# Side-chain changes in a minibinder against a receiver domain protein

The target was a response regulator receiver domain-containing protein from the Rhizobium/Agrobacterium group.

Target sequence: MFAPILLLEDQPFIALDLEEVLDESGHPNHVTFTTCVEASEWLEVNTPSLAIVDPRLSDGMCTVVVRRLSELAVPFIVYSGEGESLRAAEPAFASGHLLGKPALPDEMIAAVTRALNPV

Starting binder sequence: DEYEKYRRIYKNHPVILRPGGGGLSVEEYREQFRSMSNEELFYRRPNLLKAGPENYSPEYKRALYEVLFERLR

Structure prediction before any mutation:
């Protein structure tokens, strides 16, 4: 019924952390990919309600994914340890909400709630 | 595979209620968590989520997540 939250994260513990935080906060409908190419293929036929994106996955920078999310008008959170240096290097990520690793559960839920309920 | 290892740890972890609001600074909690084995440290996270993060101080939560993520980089 509801569009899933898309998760892009290739570190297994971090992916589980995100999934478990979402589950405990009432967002059980999510899908996780560990590569940019898998996410891009999924986005050809699906539209998520929100994406939480590690910009650098095992197959490189997910610039094409966030461009597609922007084309679909899907809000996204850039979940990164790289901070502002990433956004300077890849302007496509500037449309997302930057959230630094590690985000506490409360911080992640606040970011998710804000992204799903814009002005 | 590594993903299934962490999933089994979370799914099979018994909830152990531990006090986390004991008045330590972030730095003092970091020192405690850094002295733990990976197994001991990673078991702290299921307790946090399942027992309720409101039962833990902001300093405990910040230090726990900082040390957890340090070990995964």

All structures and effects on binding described here were computed rather than measured.

1. The first round introduced L68→H in the binder's fourth helix, where leucine rested against target F13. Modelling suggested that the mutation hindered recognition of the target, and the starting design remained the running best. No reliable pose emerged, but the more polar histidine was probably a poorer cover for the phenyl ring.

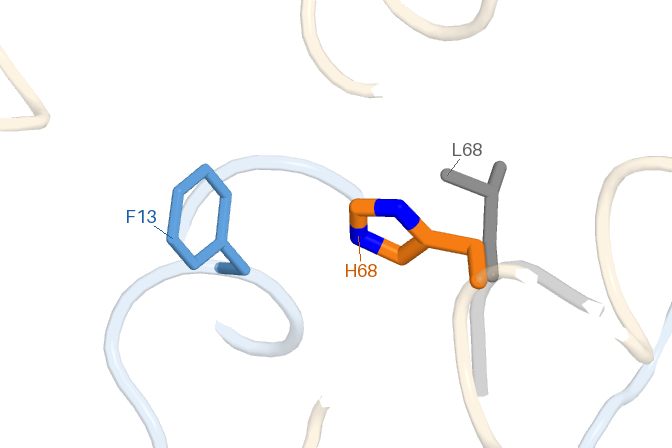
L68→H beside target F13, with the old side chain gray, the new one orange and the target blue. These views use one predicted model apiece and draw its polar contacts as dashes; the description keeps to bonds found in a majority of the models.

2. The mutation F69→M replaced a fourth-helix ring that lay against target I14, K101 and P102. Carrying it, the binder was predicted to bind worse than the running best, and it was dropped. The complex was uncertain, though a flexible methionine may have filled this site less well than a flat ring.

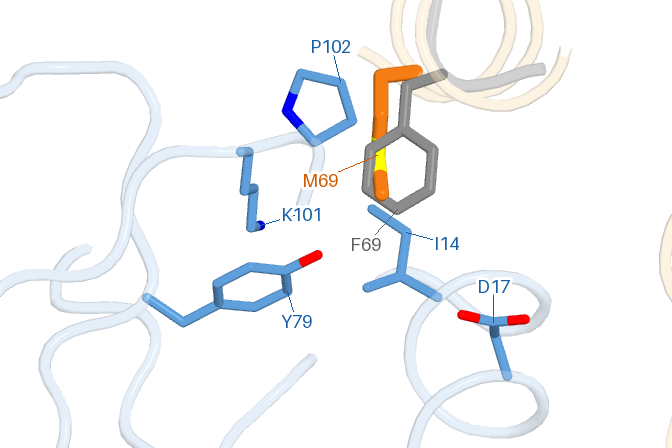
F69→M among target I14, Y79, K101 and P102.

3. This round paired R7→Q, at a first-helix residue that grazed target L16, with F69→Y, at the ring against target I14, K101 and P102. With both included, the binder was expected to track the running best closely, and neither was kept. Y69 preserved the packing and added a hydrogen bond to target Y79, suggesting room for a hydroxyl. Q7 made no lasting contact, and binder Y3 lost its hold on the target, perhaps offsetting any gain.

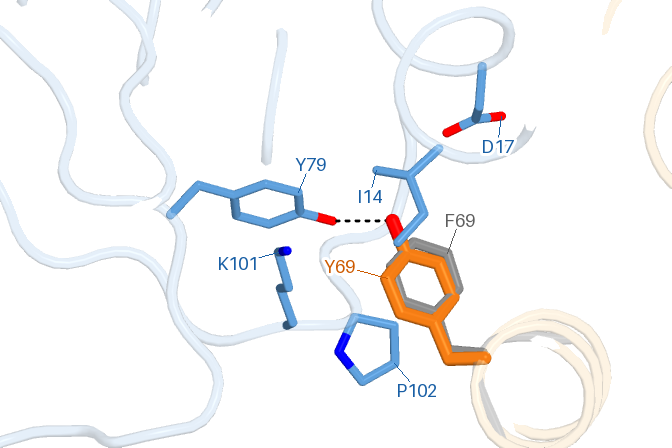
F69→Y with target I14, Y79, K101 and P102.

4. Y6→F and Y65→W came together. In the first helix, Y6 touched target P12 and F13; in the fourth, Y65 hydrogen-bonded to target D17 and lay against target P102, L104 and P105. Relative to the running best, computed binding deteriorated, and the pair was discarded. No dependable structure was obtained. Tryptophan's bulk and lack of a hydroxyl could have disrupted the bond to target D17, but the two mutations were not separated.

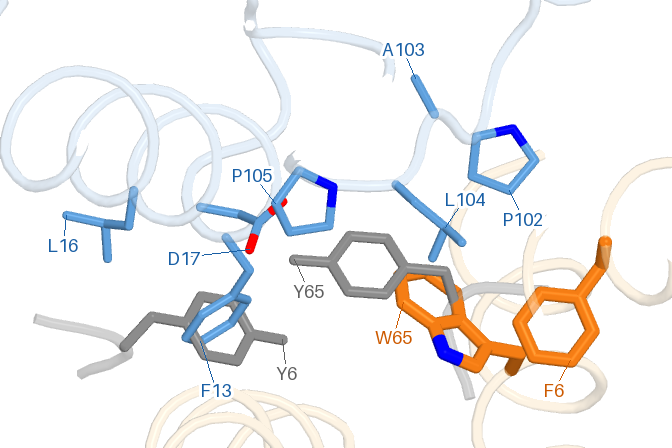
Y65→W and Y6→F near target F13, D17, P102, L104 and P105.

5. Y3→W altered a first-helix tyrosine that touched target P12 and L16 and hydrogen-bonded to target E19, while P53→M altered a loop residue that skimmed target D106. Carrying both, the binder was predicted to be about as strong as the running best, which stayed unchanged. W3 met target P12 and A15, M53 reached target P105, and binder Y10 and L49 gained packing. These additions may merely have balanced the tyrosine's lost contacts.

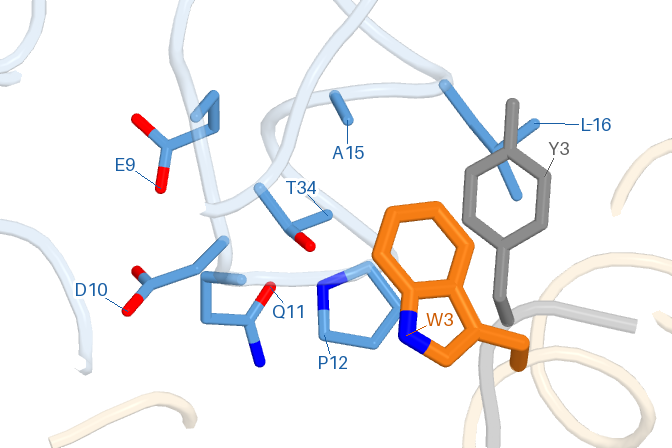
Y3→W near target P12, A15 and L16.

6. Y3→R replaced the same tyrosine beside target P12, L16 and E19, and N47→Q changed a third-helix residue without stable target contacts. With these in place, the modelled binder matched the running best, and neither was retained. R3 touched target P12 and formed a salt bridge with target E19, plausibly standing in for the hydrogen bond. Q47 stayed disengaged, and binder R45 lost its bond to the backbone of target D17.

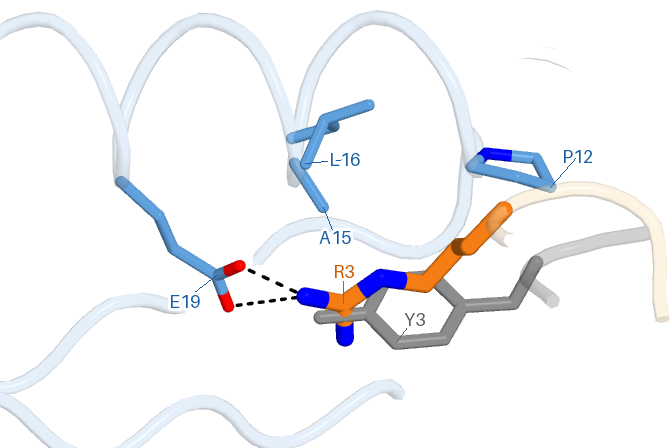
Y3→R with target P12, L16 and E19.

7. Y3→R was next combined with R62→S. The fourth-helix R62 formed a salt bridge with target E107, bonded to the backbone of target P102 and lay along target L104. The predictions suggested that the pair hindered recognition, and it was rejected. The binder could not be placed with confidence. Since Y3→R had been tolerated in round 6, the likelier cause was serine, which lacks arginine's reach and charge.

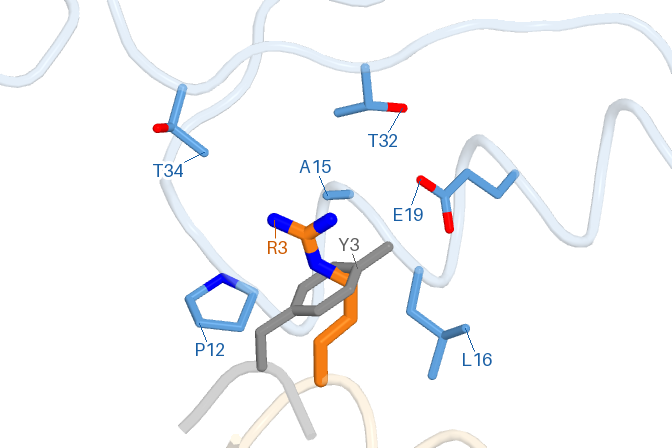
Y3→R near target P12, A15, L16 and E19.

8. L72→R changed a leucine at the end of the fourth helix that contacted target Q11, F13 and I14. Carrying it, the binder was expected to bind worse than the running best, so leucine stayed. The new contacts were unresolved, but a charge presumably suited this largely nonpolar patch poorly.

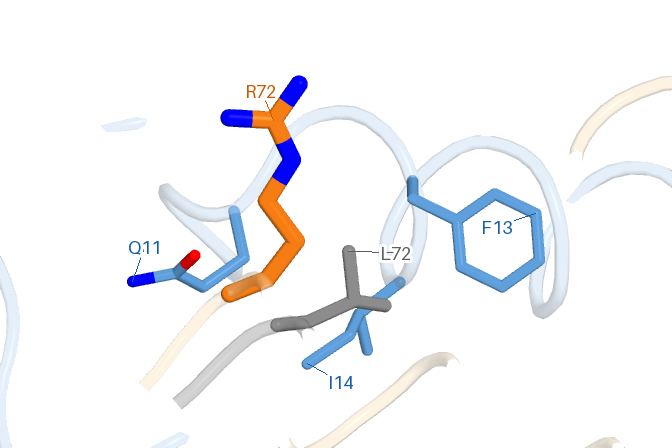
L72→R beside target Q11, F13 and I14.

9. Y3→I, at the tyrosine facing target P12, L16 and E19, was joined by F42→M, at a third-helix residue that only brushed target F13. With both included, the binder was predicted to outbind the running best, and it took that place. I3 settled against target P12 and F13, and M42 against target F13. Binder Y10, L48 and P53 gained contacts with target E24, P105 and D106, respectively, while binder Y6, F69 and L72 lost some packing. A closer nonpolar fit around target F13 may have helped, although neither mutation could be credited alone.

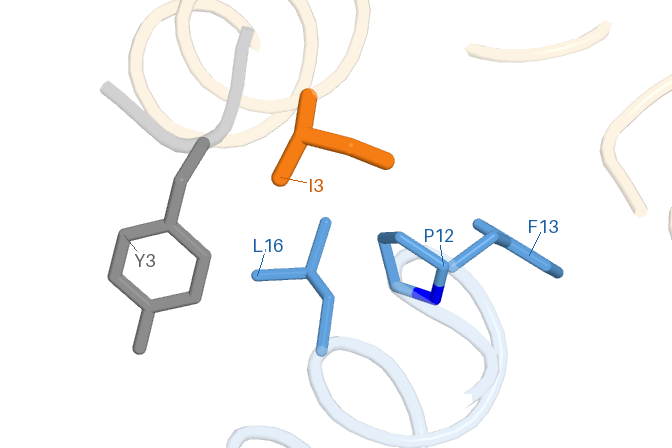
Y3→I in superposed binders, with target P12, F13 and L16.

10. On this background, P53→R changed the proline now against target P105 and D106, and F69→V changed the ring against target F13, I14 and P102. Relative to the running best, predicted binding deteriorated sharply, and both were dropped. No trustworthy pose remained. A preference for an aromatic ring at binder position 69 would fit rounds 2 and 3, but losing the loop's rigid proline could also have contributed.

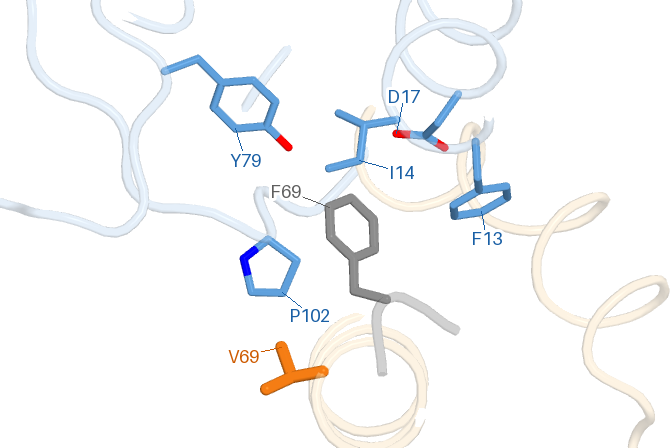
F69→V in superposed binders, with target F13, I14 and P102.

11. R7→V removed an arginine now resting on target L16, and R62→F removed the one engaging target P102, L104 and E107. Carrying both, the binder was modelled as far weaker than the running best and was set aside. Its placement was uncertain. As in round 7, losing the salt bridge and backbone bond of R62 was a plausible cause, though neither round isolated it.

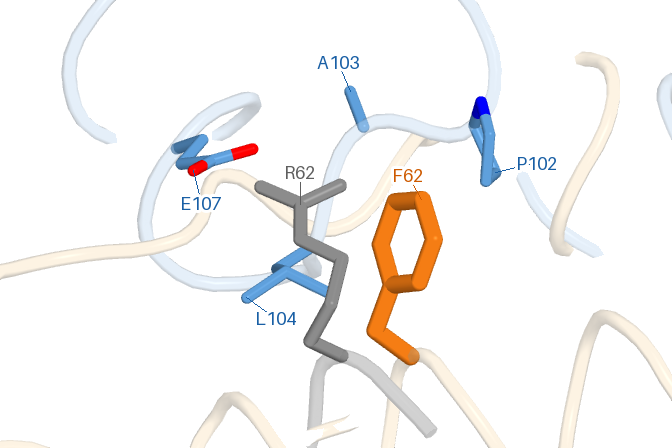
R62→F in superposed binders, with target P102, L104 and E107.

12. I3→V shortened the side chain on target P12 and F13, while K61→E changed a fourth-helix lysine that touched target L104 and formed a salt bridge with target D106. With these in place, the binder greatly underperformed the running best in the predictions, and neither was kept. No convincing complex formed. Repulsion between binder E61 and target D106 seemed likely, although reduced packing by valine could not be excluded.

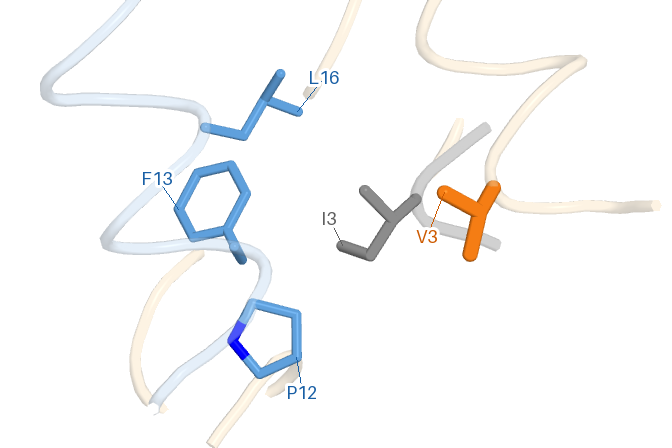
I3→V in superposed binders, with target P12, F13 and L16.

13. E39→D, at a third-helix position without persistent target contact, accompanied L72→F, at the leucine now touching only target F13. Modelling suggested that the pair enhanced recognition, and both entered the running best. D39 remained disengaged and F72 stayed on target F13. Binder I3, L49 and F69 gained packing on target L16, E20 and K101, respectively, while binder R45 lost some packing and its backbone hydrogen bond. Contact between two aromatic rings may have helped, but this round did not isolate it.

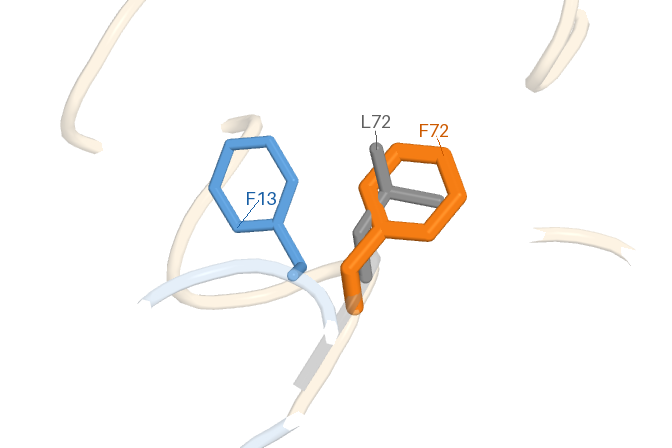
L72→F beside target F13.

14. F72→I exchanged that ring on target F13 for a branched aliphatic side chain. Carrying it, the binder was computed to bind worse than the running best, so phenylalanine stayed. I72 touched target Q11, F13 and I14 and made a backbone hydrogen bond to target Q11. Binder Y65 gained packing, but binder I3 and L49 lost their recent gains. An aromatic partner for target F13 appeared to matter more than a wider spread of contacts.

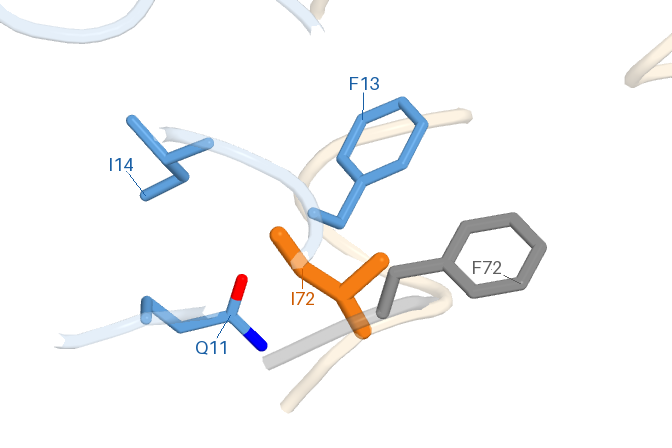
F72→I with target Q11, F13 and I14.

15. R73→Q changed the binder's terminal residue, which scarcely reached target Q11. With it included, the binder was expected to follow the running best closely, and arginine was retained. Q73 only grazed target Q11 and I14, so the position was probably too peripheral to matter much.

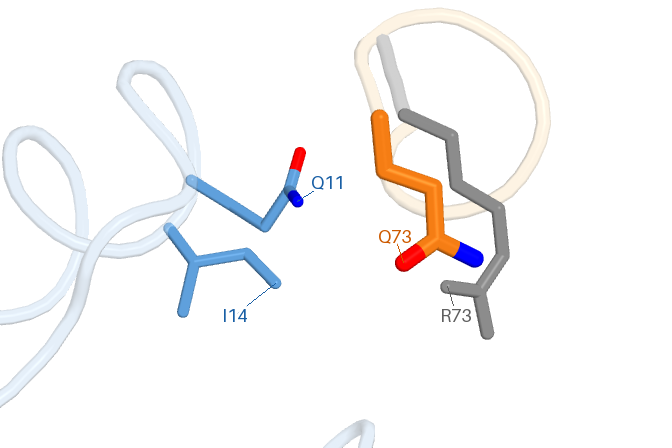
R73→Q near target Q11 and I14.

16. P46→I replaced a third-helix proline that had no regular contact with the target. Relative to the running best, predicted binding improved, and the mutation was kept. I46 was equally detached, so contacts did not explain the gain. Removing proline may have steadied the helix carrying binder R45, L48 and L49.

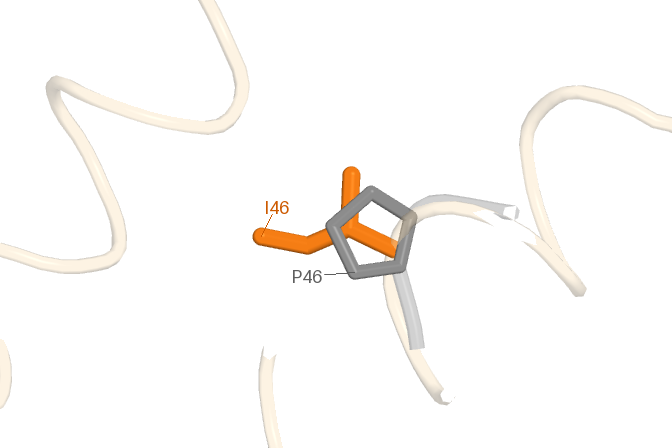
P46→I, with no target residue close enough to draw.

The best design overall carried Y3→I, E39→D, F42→M, P46→I and L72→F. It had a confidently modelled interface and was predicted to bind far better than the starting design.

Final binder sequence: DEIEKYRRIYKNHPVILRPGGGGLSVEEYREQFRSMSNDELMYRRINLLKAGPENYSPEYKRALYEVLFERFR

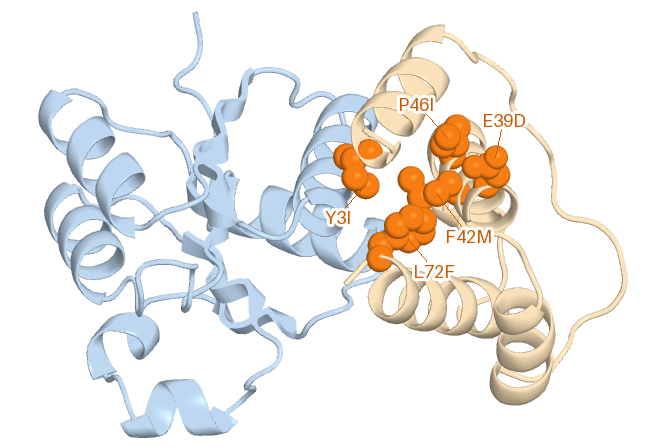
The final complex, with the target pale blue, the binder pale orange and the mutated side chains as orange spheres.

The predictions favored a nonpolar enclosure for target F13, built from binder I3, M42, L68, F69 and F72, with aromatic rings preferred at 69 and 72. Binder L48, L49, P53 and Y65 covered target P105. The target's acids were best met by basic side chains or hydrogen-bond donors: binder R45 for target D17 and E20, binder Y65 for target D17, binder K61 for target D106, and binder R62 for target E107. Binder R7 and Y10 likewise answered target E19 and E24.

The predictions disfavored histidine at binder position 68, arginine at 72, and loss of the ring at 69 or 72. Less certainly, because the evidence came from paired mutations, they also argued against replacing R62, enlarging Y65 or reversing the charge of K61.